# Ranking minibinder mutations against a putative acetyltransferase

The target, a putative acetyltransferase from Alphaproteobacteria: MKVRDGTDADGGQVAGLVHHISGEFAGCDLFDRALRDDLRAPGSTFAALRGGFWVAEDDRAGGLAGCVALAATDRPDTFELRHLYVLPQCRGTGVAVRLLALAVRHAREAGAHRIELWADTRLRSGQRFWERHGFVRLPGTRPAGNGEEVRYALMLDRACPPGSALSPSRSWRNPSAPAAPLRCRASHGPRRRPGPLH

The starting binder, 89 residues long: DKELEKILKDFQEALKKKDFFDLFEALHQFKKWSKRNGPDKKAEKILEDALVKEIEKGDASPKDSNSLIFLLKIVNKKVGKEYERKANS

This is the structural model for those sequences.
């Protein structure tokens, strides 16, 4: 399984990935904004936001196994992570961790001090994934369709290797720890059989 | 139903253009419509038949053929799996 920069040519397959993930959720309407906001031309969109868009290819199917997006915010020290999705059959292979590592590296190279994200409170496995990977829950909630999202932040240390920031325990090797599709722009929804860490 | 007619029109236009982003968007809107209004077997058959026809033309790239089969599995799992087996044999 290969991770790479995402391009606008990936938009159709990204839409297929988001559709697959949203079909797992009771609140399908929560994904409407994610599909329309920034995933039609994801390479151009996230480059324009001074961030990036990355994908994981599934060698067996010839399609995408996952994706992640990163956008700068109006706070110069802070990036927002969006659209971390991994196909159910590709969870537990370390794909989400590899994608997150690419976003963290970009944020560090841009001089950011933190990455923030919004996680749907109905997706408890998603919240556990963020916490296992060094994200801390911040105060505040916001509405997301019929539910709520909570905010998480990962504090970046410019002196640490990227792997250190992704794991509470220090690990420089590629762990096979499971990973979850944890962040969507609107919500993650809880329909999917709870995966372990993706 | 005017909303359903628009969804079906959008799907057919996206299929003609091979615009997979718009194809998945239209299918998402159809699933939302179906959740609100109950299943519509005629509409499901229209979507299924359009995808089958496009797959059977045989001129899609391997990537596009896989995407069409994936769409077909969402519309009708049994039929989509049958076309998947044919493509892998």
């Amino acid at each position: 399984m290969k991770v790479r920069d995402g391009t606008d040519a990936d938009g159709g397959q990204v839409a297929g990935l988001v559709h697959h993930i949203s079909g797992e959720f009771a609140g399908c309407d929560l994904f409407d904004r994610a599909l329309r906001d920034d995933l039609r031309a994801p390479g151009s969109t996230f480059a324009a936001l001074r961030g990036g868009f990355w994908v994981a290819e599934d060698d067996r199917a010839g399609g995408l196994a996952g994706c992640v997006a990163l956008a700068a915010t109006d706070r110069p020290d802070t990036f927002e992570l969006r659209h971390l999705y991994v196909l159910p059959q590709c969870r537990g292979t370390g794909v989400a961790v590899r994608l997150l590592a690419l976003a963290v590296r970009h944020a560090r190279e841009a001089g950011a001090h933190r990455i923030e994200l919004w996680a749907d409170t109905r997706l408890r496995s998603g919240q556990r994934f963020w916490e296992r990977h060094g994200f801390v829950r911040l105060p505040g909630t916001r509405p997301a369709g019929n539910g709520e999202e909570v905010r998480y932040a990962l504090m970046l240390d410019r002196a640490c290797p990227p792997g250190s920031a992704l794991s509470p325990s220090r690990s420089w090797r590629n762990p096979s720890a499971p990973a979850a599709p944890l962040r969507c722009r609107a919500s993650h929804g809880p329909r999917r059989r709870p995966g372990p860490l993706h | 139903d005017k909303e359903l007619e628009k969804i079906l029109k959008d799907f057919q236009e996206a299929l003609k253009k091979k615009d997979f982003f718009d194809l998945f968007e239209a299918l998402h809107q159809f699933k939302k419509w179906s959740k609100r209004n109950g299943p519509d077997k005629k509409a499901e058959k229209i979507l299924e038949d359009a995808l089958v026809k496009e797959i059977e033309k045989g001129d899609a790239s391997p990537k596009d053929s896989n995407s069409l089969i994936f769409l077909l599995k969402i519309v009708n799992k049994k039929v989509g799996k049958e076309y998947e087996r044919k493509a892998n044999s």

The target's site is largely helical. One stretch presents the small residues G12, A15 and G16 alongside D10, Q13 and H19, and another supplies F31, D32 and L35. Loops add L39, R40, A61 and L87, and a strand contributes R4.

Every structure and binding effect described here is a computed prediction, and none is a measurement. Each variant is made from, and compared with, the best design so far, called the incumbent.

## F21D

Binder F21 lies in helix 2. Its contacts are uncertain, because the starting design cannot be placed reliably on the target. What is the expected effect of F21D?

Binding is probably diminished, so the incumbent stays. The variant has no reliable placement either. Trading an aromatic ring for a short, charged side chain may remove useful hydrophobic surface.

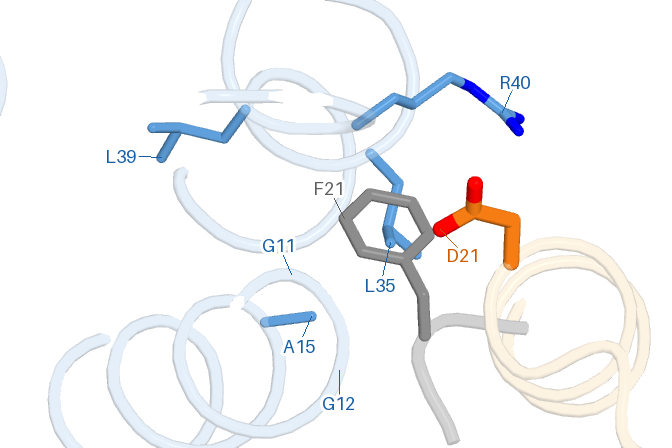
F21D near target G11, G12, A15, L35, L39 and R40, with the old side chain in gray, the new one in orange and target residues in blue. These views use one predicted model apiece and draw its polar contacts as dashes; some don't hold up in repeat predictions, and the text doesn't count them.

## A43I

Binder A43, in helix 3, has no assignable contacts. Is it true that the bulkier isoleucine of A43I would impair recognition of the target?

No, predicted recognition stays steady, and the mutation is set aside. The binding geometry remains unresolved, and nothing suggests that added bulk helps here.

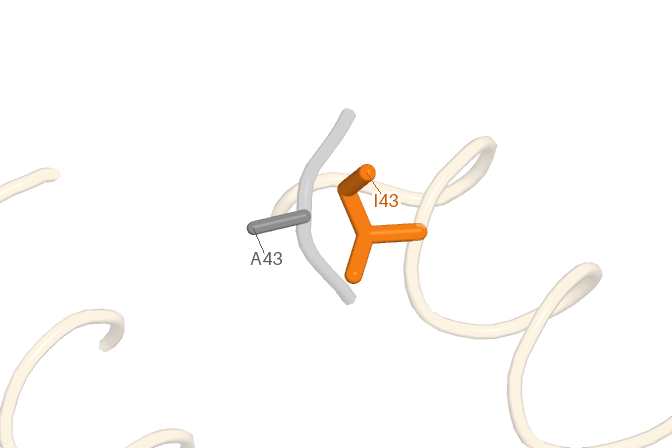
A43I, with no target residue close enough to draw.

## F21S

F21S puts a small, neutral serine in place of the helix 2 phenylalanine, whose partners are still unknown. Does the binder hold onto the target any differently?

Yes, it is predicted to hold less well, and F21 stays. There is again no dependable pose. Since serine and aspartate both do worse, losing the large hydrophobic ring is a likelier cause than charge alone.

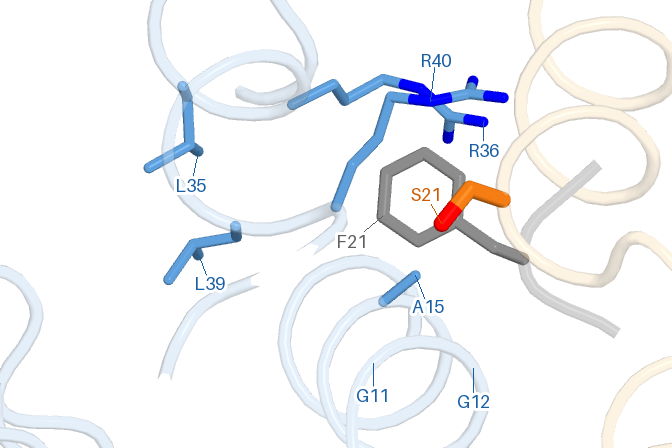
F21S with target G11, G12, A15, L35, R36, L39 and R40.

## Q29S

Binder Q29 is a polar residue in helix 2 with undetermined contacts. Does shortening it to serine impair binding?

No, modelled binding is left intact, though with no gain to carry forward. The pose is still uncertain, but glutamine's extra reach appears dispensable.

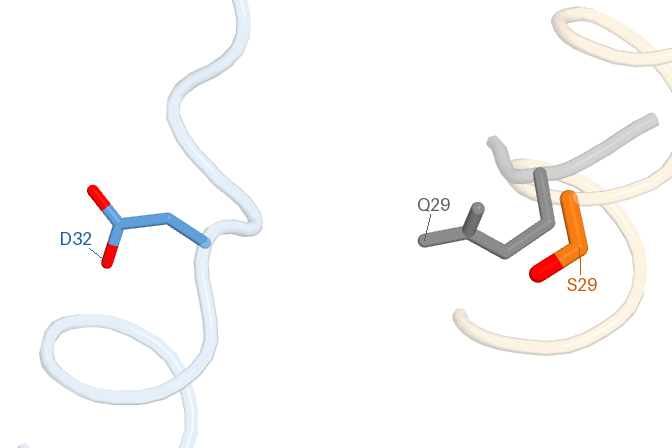
Q29S with target D32.

## K63L

Binder K63 sits in helix 4, also without identifiable partners. What outcome is expected from replacing it with leucine?

Binding is probably weaker, so lysine stays. No trustworthy contacts are available to explain this, although the position may prefer a polar side chain to a hydrophobic one.

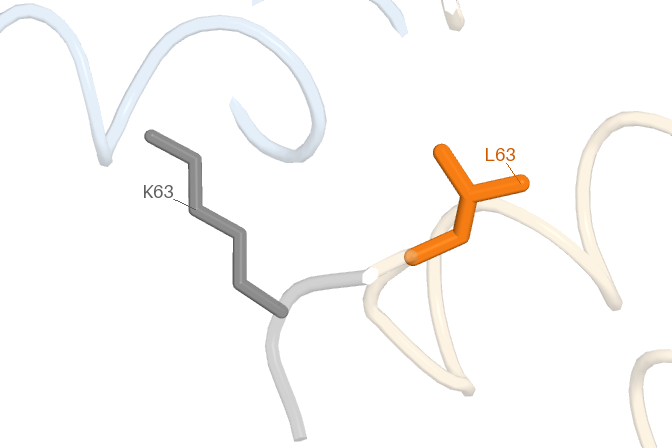
K63L, with the old binder laid onto the new pose and no target residue near enough to show.

## K35P

Binder K35, whose contacts are unresolved, belongs to helix 2, and proline often disrupts helices. K35P would impair recognition: is that true?

It is not; computed recognition is about the same, and the starting design remains the incumbent. P35 makes no consistent contact with the target, which may be why the substitution is tolerated.

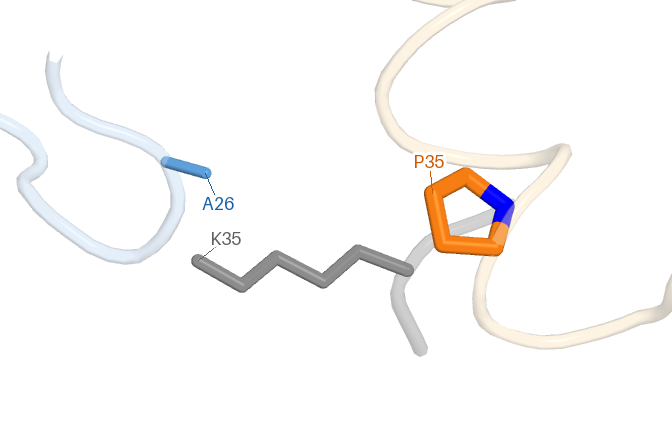
K35P with target A26.

## I74A

Binder I74 is a branched hydrophobic residue in helix 4, with no established contacts. If we swap in alanine, does the binder's hold change?

Yes, it is predicted to hold on better, and the I74A variant becomes the incumbent. The binder now has a defined pose, in which A74 just grazes target H19. A small side chain plausibly leaves room for the histidine ring.

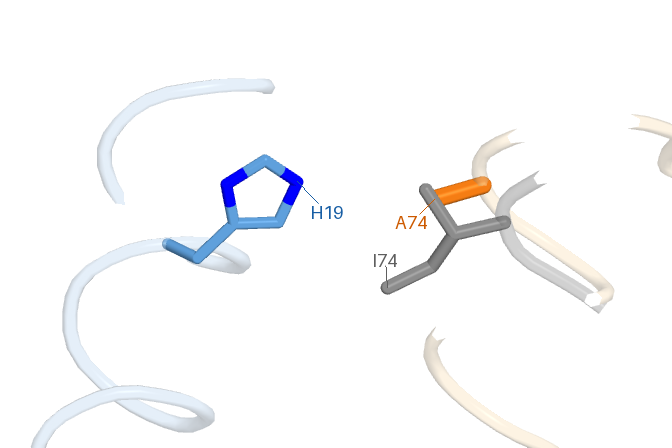
I74A with target H19.

## K81L

In the incumbent, K81 of helix 5 has no lasting contact with the target. Does K81L impair binding?

No, predicted binding is essentially unchanged, and the mutation is not kept. Leucine finds no regular partner either, so the position probably contributes little to the interface.

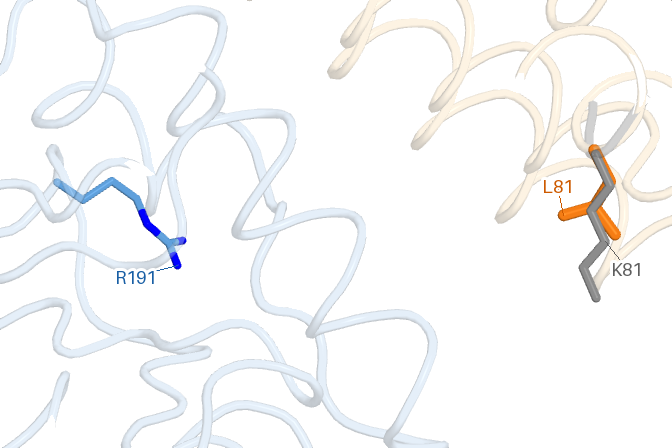
K81L with target R191.

## L71A

Binder L71, in helix 4, does not steadily engage the target. What should we expect from trimming it to alanine?

Binding probably improves, and L71A joins I74A in the incumbent. A71 has no steady contact either, but neighbouring binder F70 now rests against target L87. The benefit seems indirect: less bulk may let helix 4 settle differently against the site.

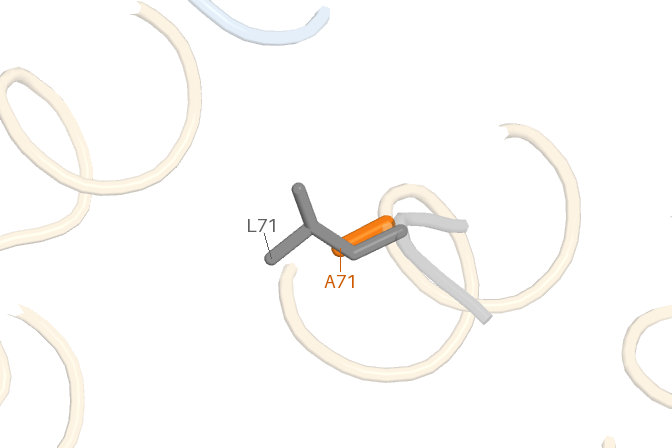
L71A, with no target residue within drawing range.

## A74V

Binder A74 only brushes target H19. Is it true that enlarging it to valine would impair recognition?

True, predicted recognition suffers, and alanine stays. V74 packs more fully against H19, yet more contact need not be favourable contact. Valine and isoleucine both rank below alanine, suggesting that branched side chains crowd this spot or suit the helix less well.

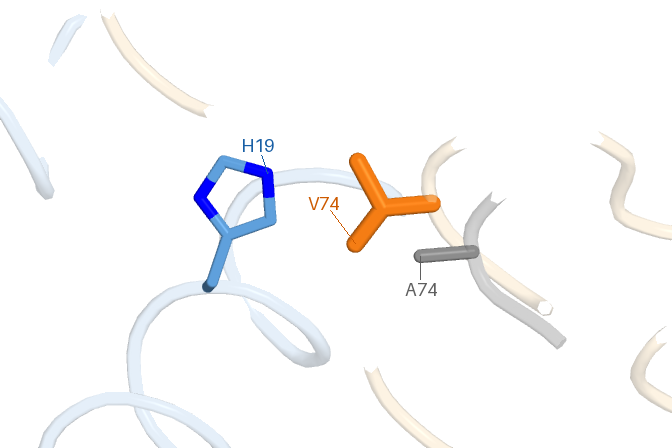
A74V with target H19.

## D22Q

Binder D22, in helix 2, forms a salt bridge with target R40. With a neutral glutamine there, does the binder hold on any differently?

Not really; the modelled hold is much as before, and D22 is retained. Q22 has no persistent target contact, but binder E25 now pairs with R40. That replacement salt bridge probably compensates for the lost one.

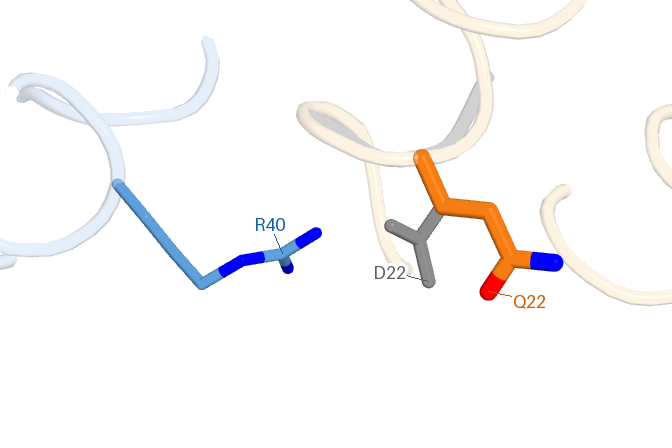
D22Q with target R40.

## K63T

In the incumbent, K63 lies against target Q13. Does K63T impair binding?

No, computed binding is preserved, and the incumbent stands. T63 still meets Q13, although binder N66 loses its hydrogen bond to the backbone of target A61. A positive charge seems unnecessary here. Polarity may explain why threonine is tolerated where leucine is not, but the two are tested in different backgrounds.

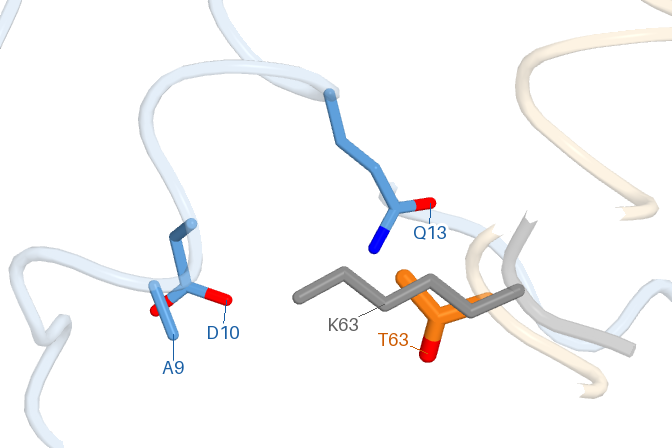
K63T with target A9, D10 and Q13.

## F70Y

Binder F70, in helix 4, nestles against target G16, H20 and L87. What is the expected result of adding a hydroxyl through F70Y?

Binding is probably unchanged, so phenylalanine stays. Y70 keeps the same partners, while the hydrogen bond from binder N66 to the target A61 backbone is lost here too. The shared aromatic ring likely does the packing.

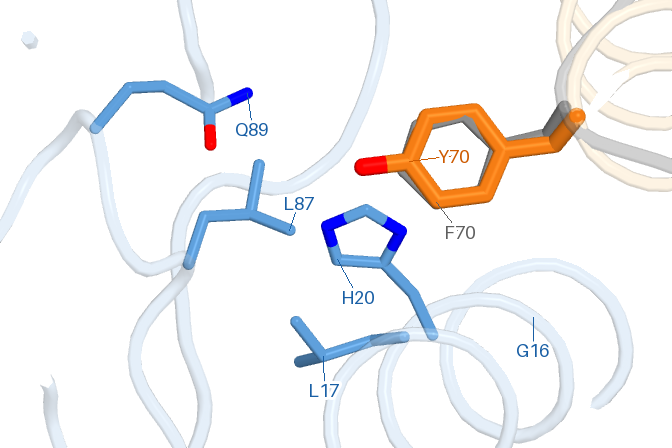
F70Y with target G16, L17, H20, L87 and Q89.

## F24L

Binder F24, in helix 2, covers target A15, G16 and H19. Leucine is also hydrophobic, but smaller. Is it true that F24L would impair recognition?

True, and the predicted loss is large, so F24 stays. The variant can no longer be placed on the target with confidence. A broad, flat ring probably fits the shallow surface over alanine and glycine in a way that leucine cannot.

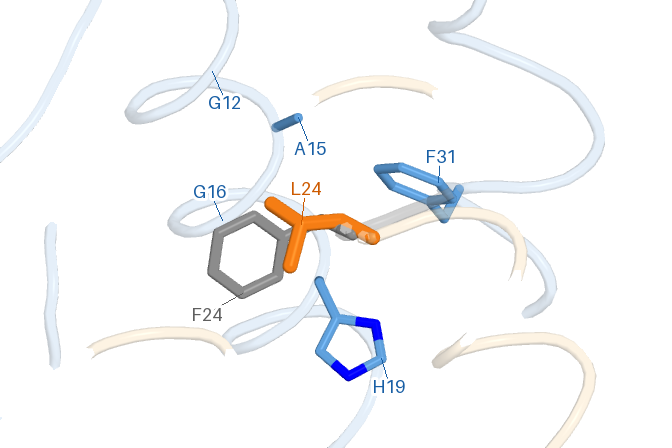
F24L with target G12, A15, G16, H19 and F31.

## K73M

Binder K73, in helix 4, has no stable partner on the target. If we swap in an uncharged methionine, does the hold change?

Yes, the binder is predicted to hold on better, and K73M is carried forward. M73 also lacks a stable partner, and binder F70 loses its packing against target H20. These contacts do not explain the gain.

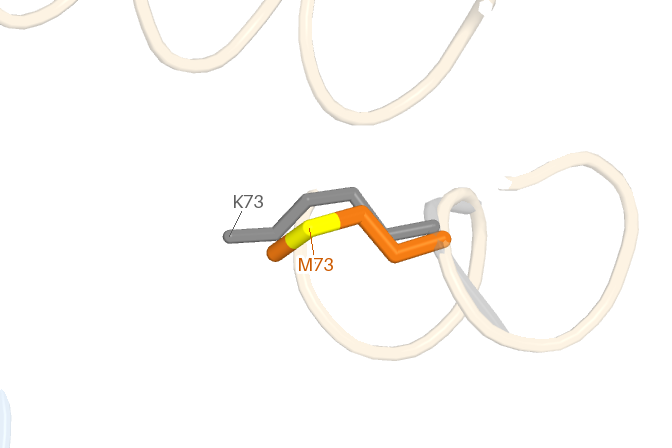
K73M, with no target residue close enough to appear.

## I74A, L71A and K73M together

The best design overall carries these three mutations: DKELEKILKDFQEALKKKDFFDLFEALHQFKKWSKRNGPDKKAEKILEDALVKEIEKGDASPKDSNSLIFALMAVNKKVGKEYERKANS

Its predicted binding is far better than that of the start, and its interface is modelled with confidence.

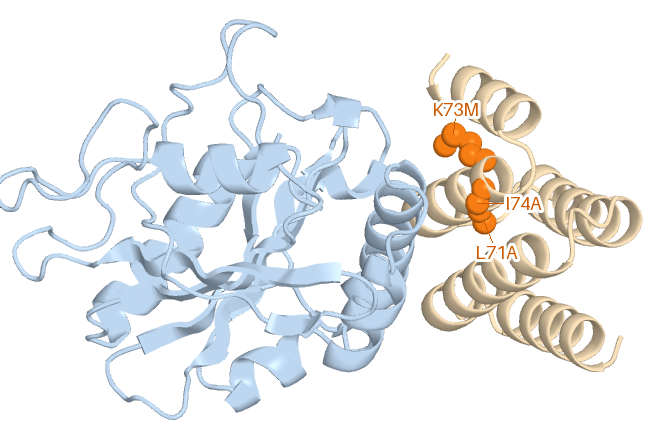
The whole final complex, with the target in pale blue, the binder in pale orange and the side chains changed by L71A, K73M and I74A as orange spheres.

What does this target want from a binder?

The predictions favor aromatic side chains laid over the target's small helical residues. Binder F24 covers target A15, G16 and H19, and even leucine is a very poor substitute. Binder F21 meets target A15, L35, L39 and R40, which may explain why aspartate and serine fall short. Binder F70 lies on target G16 and L87, and tyrosine does about as well there. Binder F20, never varied, rests on target G12.

Polar contacts accompany this core. Binder H28 packs against target F31 and D32 and hydrogen-bonds to D32, which also forms a salt bridge with binder K32; neither binder position is tested by mutation. Target R40 accepts an acidic partner from either binder D22 or E25. Binder K63 touches target Q13 and pairs with D10, but also sits near the like charge of target R4, and threonine is tolerated in its place.

In helix 4, the predictions favor alanine at 71 and 74 and methionine over lysine at 73. They argue against removing the rings at 21 and 24, placing leucine at 63, or putting a branched side chain at 74 opposite target H19.